Designing a minibinder against a Mumia maleylpyruvate isomerase N-terminal domain-containing protein

Target sequence: MTDETPADRYARLRERFGATLRGVPDDAWDNPTPCEDWSVRALVQHVVDTQGLFESLVGRTIPPAPSDGLRAAYDHATGTVLADLRDPEVAGTPYESPIFGATTFEAMVDGFLSFDFVVHG

Starting binder sequence: MKHLSKKKRKELKELRKEAKMLRRLMSSSAAYHLRKALGEPVDPELAKLEKKRKRRINRRIEERYNEIVA

In silico complex, binder last:
């Protein structure tokens, strides 16, 4: 059923990607991916960076992760976004999109950021 | 281009910046590429939905561009 809230959808997709990330063998991080000639390491770094990019649309900054490593950075960055989606004041923060006009942080996350976790055709 | 006002040129710059960001996200599909690199299954039904969303977003970007430059 598709009546999930944006926060619940993000949480579900975050867990799926997180599980995939935890399954990356230690010796696979420098393997190539089909995406823009990126290694697995670079692809995951892109995911982490993009969380901060979306927070910045509404003037927020993700604090540095409390520990080193891309898995920790992923957990921290996505945890911050999820907490903000669960805070109605933050989730509802107005954003003026040059493409979509008046919208919110929540709508931008649900329409675009969560897709980074989903699927490519 | 030199015919566009300063306000419209600024609007177009902001449109291009956001469009570039969204197109990069739509083409990267990090979950798909990571799972494929690890040999894990991907859901073909979600790929159809993603393609439809990409077309809709690109159409909206084009409409917005045409509105600004009209």

All structures and binding effects here are model predictions, and experiments might show something different.

1. Versus the starting design, the first parent, the mutant with E18H and E40R was predicted to bind far worse. In the parent, E18 on binder helix 1 hydrogen-bonded to target Y95 and S97 and lay against P98 and I99, while binder loop residue E40 only grazed target T20. The mutant could not be placed reliably on the target. Loss of the glutamate's hydrogen bonds was a plausible cause, but the two changes were not tested separately.

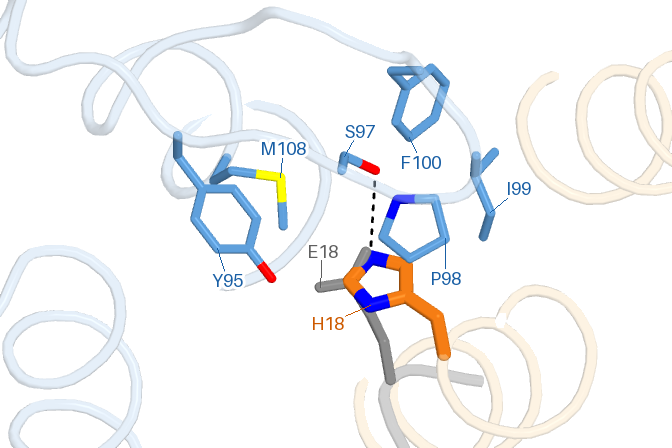
E18H is shown near target Y95, S97, P98 and I99, with the old side chain gray, the new one orange and target residues blue. Dashes in these pictures mark polar contacts in a single prediction; some don't hold up in repeat predictions, and the text doesn't count them.

2. Introduced into the parent, L22E, R24F and K54R produced a large predicted loss in binding. On helix 1, L22 had rested against target F100 and F112, and R24 had brushed target W38 and H46; K54 on helix 3 had no lasting contact. No dependable complex emerged. Burying a carboxylate against aromatic rings is costly, which made L22E the natural suspect, although the other changes may have contributed.

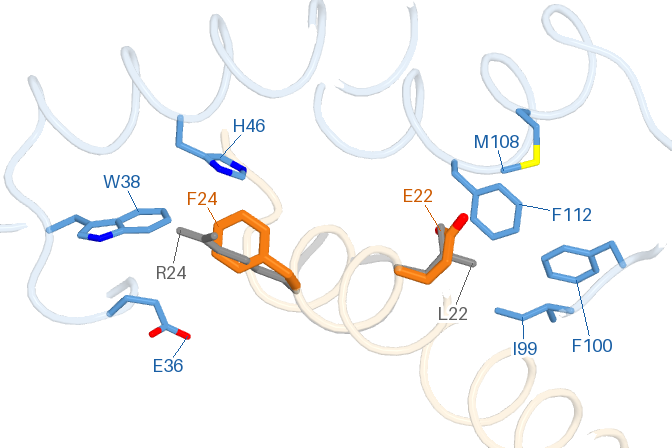
L22E and R24F are shown with target W38, H46, F100 and F112.

3. The mutant with E14A and H33Q was predicted to bind more strongly, and it became the parent. A14 on helix 1 kept the contact with target P98. Q33 on helix 2 kept the histidine's contacts with target P34 and C35 and also reached L43. Nearby, binder S28 lost its hydrogen bonds to target H46 and D116, while binder R24 and S29 gained bonds to target H46 and the V118 backbone, respectively. A flexible glutamine may have fitted this surface better than a ring, but the gain belonged to the pair.

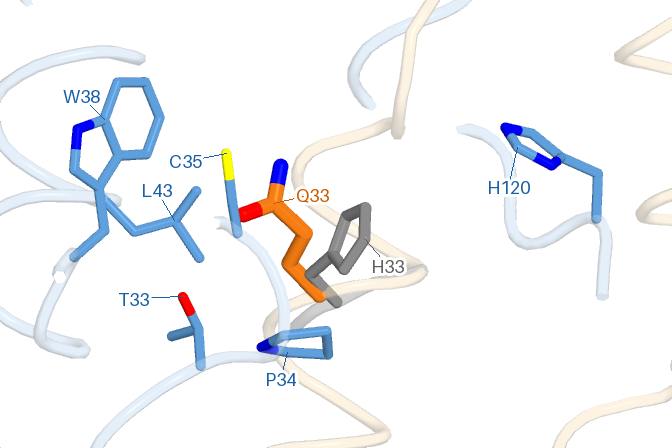
H33Q is shown with target T33, P34, C35 and L43.

4. E18M, V42F and I61F, placed together in the parent, seemed highly unfavorable to predicted binding. Binder V42, in a loop, had skimmed target G121, and I61 on helix 3 had leaned on target I99. The mutant's position on the target was uncertain. Methionine could not replace the hydrogen bonds from E18 to target Y95 and S97, so suspicion again fell on that position, though either new phenylalanine might also have crowded the interface.

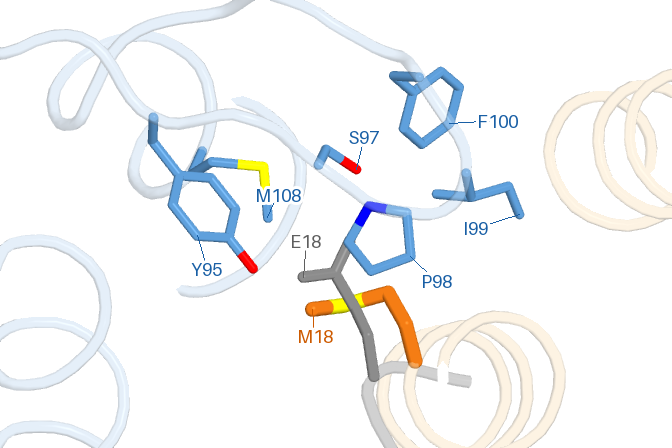
E18M is shown with target Y95, S97, P98 and I99.

5. Versus the parent, R35H was predicted to bind about equally well, and it was not kept. Arginine and histidine at this helix 2 position both touched target V119. The contact apparently needed neither the length of arginine nor its positive charge.

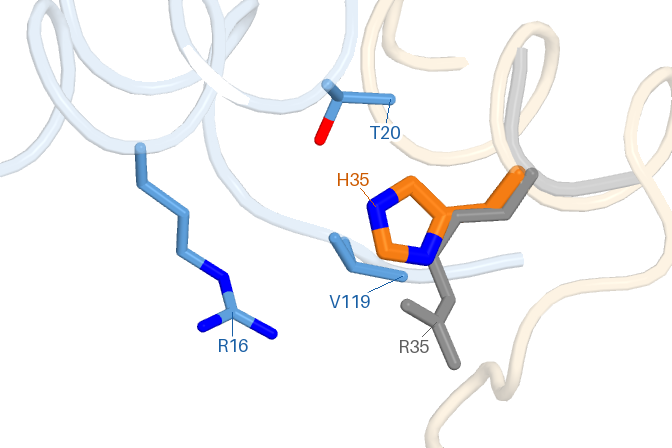
R35H is shown with target R16, T20 and V119.

6. Introduced into the parent, R60W produced a large loss in computed binding. R60 on helix 3 had donated a hydrogen bond to the backbone of target I99 while lying along I99 and F100. Tryptophan kept only the F100 contact, and bonds around binder R24 to Q33 were rearranged. Although these target side chains are hydrophobic, their backbone still offers a polar partner. Arginine probably suited the site because its aliphatic stem and charged tip could serve both.

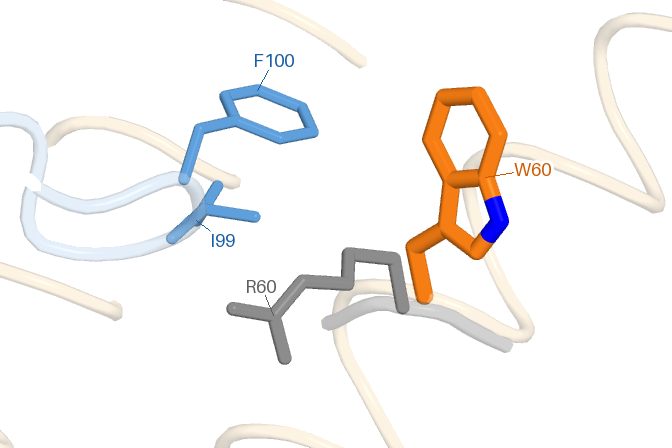
R60W is shown with target I99 and F100.

7. The A30V mutant was expected to bind less strongly than the parent. A30, early in helix 2, had nestled against target F17, L43 and D116, with its backbone hydrogen-bonded to D116. Valine touched target L43, H46 and V47 instead, and the bonds to D116 disappeared. Binder S29 also lost its hold on target D116 and V118, and binder R35 came close to the like-charged target R16. The branched side chain was probably too large to let the backbone sit closely.

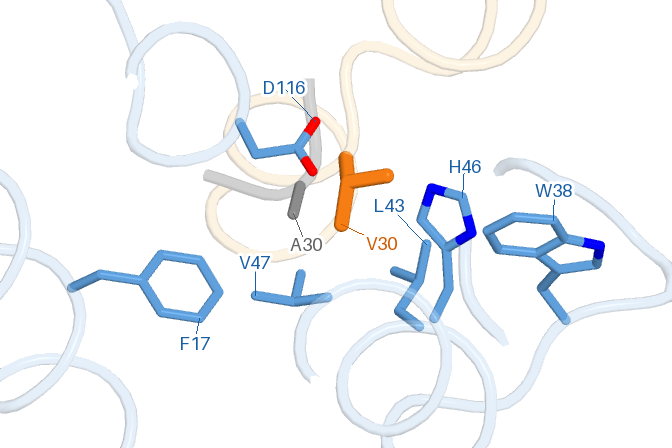
A30V is shown with target F17, L43, H46, V47 and D116.

8. It seemed that L15V, A31G and R35H together were favorable to predicted binding, and this mutant became the parent. V15 on helix 1 still touched target P98 but no longer I99. G31 on helix 2 gave up alanine's contacts with target F17 and F117 to V119, while keeping its backbone hydrogen bond to D116. H35 added a hydrogen bond to target T20, and binder S28 and Q33 formed bonds to target D116 and T33, respectively. Removing a methyl group may have let helix 2 settle differently, but no single change could be credited.

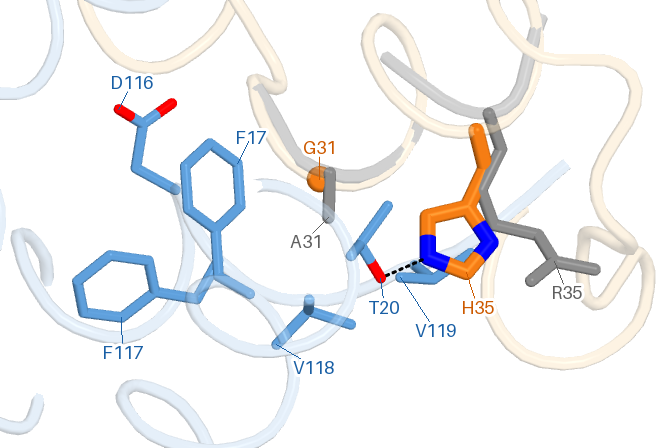
A31G and R35H are shown with target F17, T20, D116, F117, V118 and V119.

9. Versus the parent, S29G was predicted to bind worse. S29, in the loop between helices 1 and 2, had hydrogen-bonded to target H120 and, through its backbone, to target D116. Glycine made only faint contact with either, and a backbone bond between binder D43 and target G121 also vanished. The loss of the hydroxyl, along with glycine's greater flexibility, probably loosened this turn.

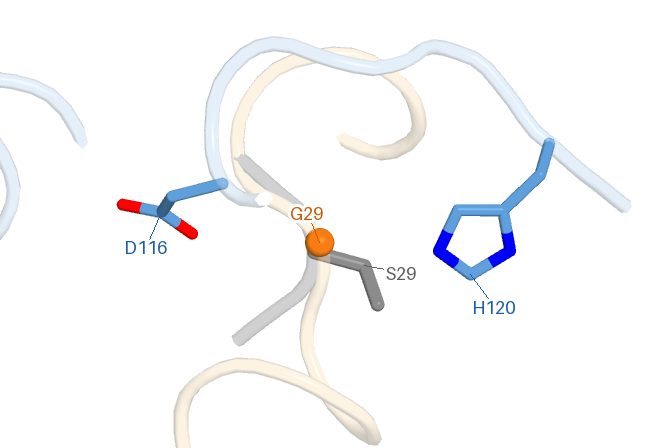
S29G is shown with target D116 and H120.

10. Introduced into the parent, L25I and R53H produced a predicted loss in binding. L25 on helix 1 had fitted among target T50, F54, F112 and D116, and isoleucine no longer reached F112. H53 on helix 3 preserved the arginine's contact with target F115 and its hydrogen bond to the G111 backbone. Binder S29, Q33 and D43 also lost hydrogen bonds. The local contacts hinted that isoleucine's earlier branching fitted less well, though R53H could not be cleared.

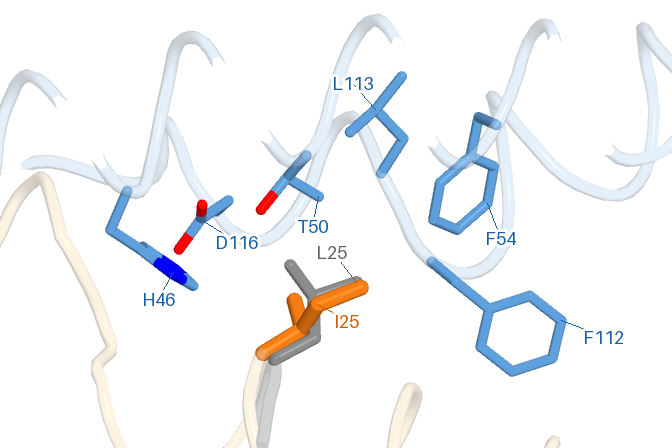
L25I is shown with target T50, F54, F112 and D116.

11. The mutant with G31A and H35R, which restored two starting residues, was predicted to bind less strongly. A31 regained contact with target F117 to V119, and R35 exchanged the hydrogen bond to target T20 for one to the G121 backbone. Meanwhile binder S29, Y32 and V42 lost interactions with the target's V119 to G121 stretch. Since the two residues at position 35 had performed alike in mutant 5, glycine at 31 looked the likelier asset, either alone or in partnership with H35.

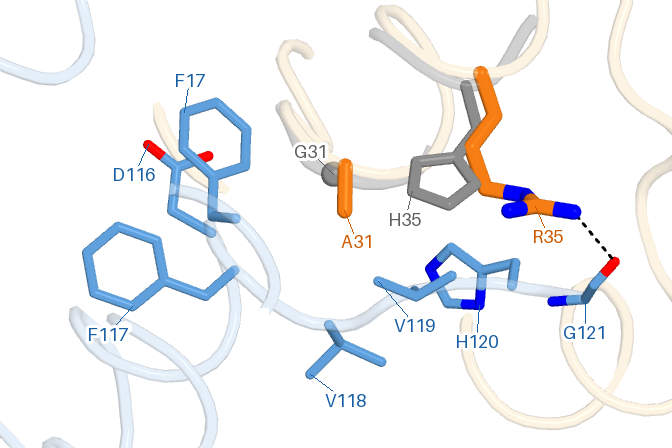
G31A and H35R are shown with target D116, F117, V118, V119 and G121.

12. It seemed that A19P and L22F, when placed in the parent, were very unfavorable to predicted binding. A19 had only lightly touched target I99, whereas L22 had sat against target F100 and F112. The mutant had no trustworthy bound arrangement. Proline lacks the amide hydrogen needed in the middle of a helix, and phenylalanine may have overfilled the leucine's space. Either could have accounted for the result.

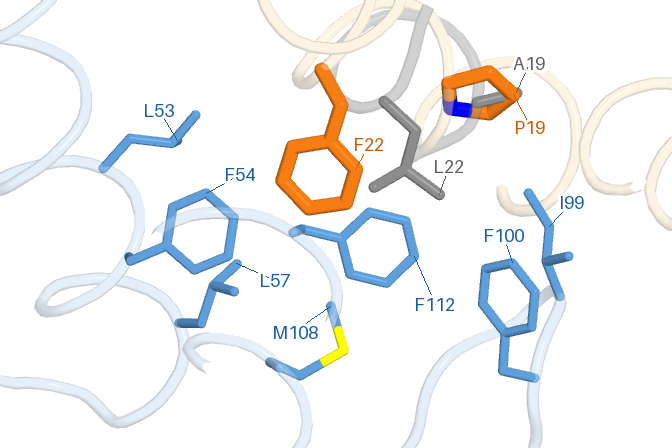
L22F and A19P are shown with target F54, I99, F100 and F112.

13. Versus the parent, the mutant with A14F and K36L was predicted to bind worse. F14 on helix 1 touched target P98 and L36 on helix 2 touched target P34, just as their predecessors had. Binder Q33 lost its hydrogen bond to target T33, while binder R64 gained contact with target I99. The larger or more hydrophobic side chains found no new partners, but the contacts did not clearly explain the decline.

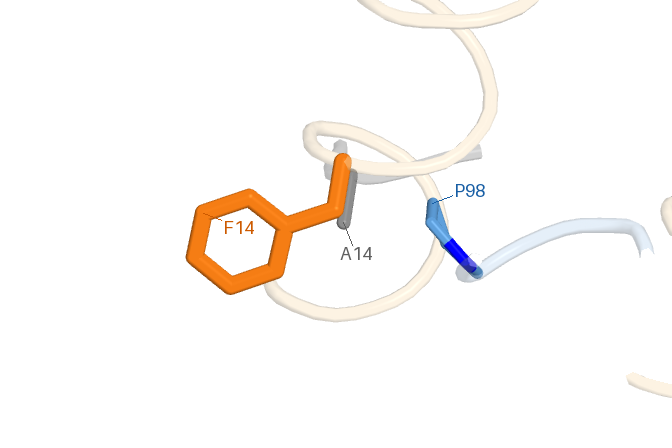
A14F is shown with target P98.

14. Introduced into the parent, Q33F, L46R and R64L produced a large loss in modelled binding. F33 stayed against target P34 and C35 but lacked the glutamine's L43 contact and its hydrogen bonds to T33 and the C35 backbone. On helix 3, R46 only grazed target H120, where leucine had made firm contact. L64 touched target I99 but could not reproduce the arginine's bond to the P98 backbone. Every change removed an interaction, so the cost may have been shared.

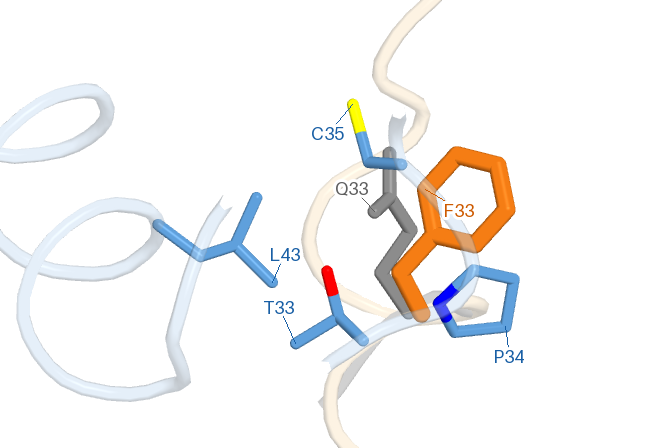
Q33F is shown with target T33, P34, C35 and L43.

15. The S28A mutant was expected to bind about as strongly as the parent, which was retained. S28, at the end of helix 1, had hydrogen-bonded to target H46 and D116, whereas alanine simply rested against target W38 and H46. A hydrogen bond at an interface must repay the cost of removing water from its partners, and here a small nonpolar contact apparently served equally well.

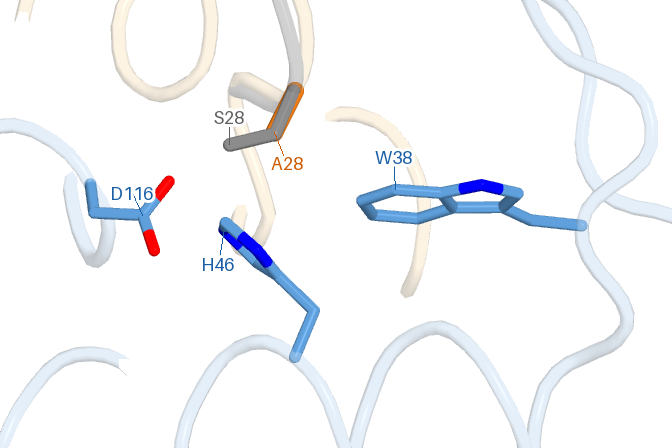
S28A is shown with target W38, H46 and D116.

16. It seemed that E40L, when placed in the parent, was favorable to predicted binding, and it was kept. This loop glutamate had made no persistent contact, and leucine only just reached target T20. Binder D43 gained a backbone hydrogen bond with target H120 and binder R64 gained contact with target I99, while binder H35 lost its interactions with T20. The loop may have shifted, but the leucine's own contacts did not explain the gain.

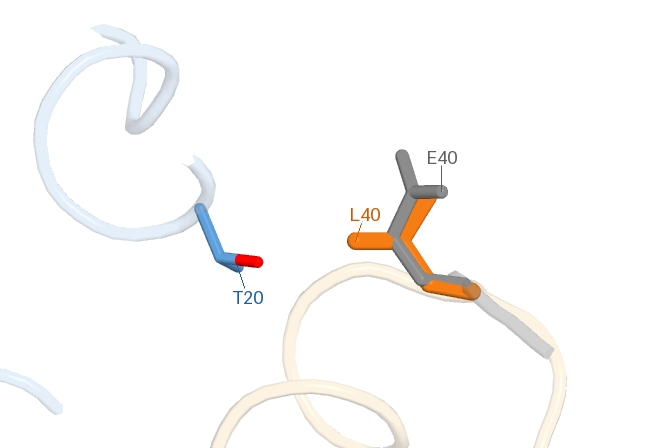
E40L is shown with target T20.

Mutant 16 was the best design overall and was predicted to bind far better than the start, with a confidently modelled interface. It carried E14A, L15V, A31G, H33Q, R35H and E40L.

Final binder sequence: MKHLSKKKRKELKAVRKEAKMLRRLMSSSAGYQLHKALGLPVDPELAKLEKKRKRRINRRIEERYNEIVA

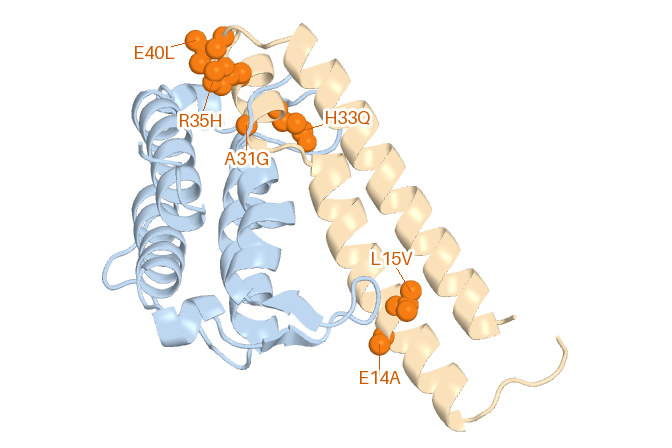
The final complex is shown with the target pale blue, the binder pale orange and the side chains that differ from the start as orange spheres.

The predictions favored a close backbone approach to target D116, made by small binder residues: serine at 29, alanine at 30 and probably glycine at 31. Position 28 accepted either serine or alanine. Further along, the better designs carried glutamine at 33, beside target T33 and P34, and leucine at loop position 40.

Against the aromatic patch of target F54, F100 and F112, the predictions favored keeping binder L22 and L25. Along target Y95 to I99, they favored side chains that both make close contact and form hydrogen bonds, namely binder E18, R60 and probably R64. Of these five positions, only 60 was tested alone, so the others are less certain.

The changes to avoid, by these predictions, were added bulk at binder position 30, glycine at 29 and tryptophan at 60. Combined changes also cautioned against a charge or a large ring at 22, replacement of E18, and proline within helix 1.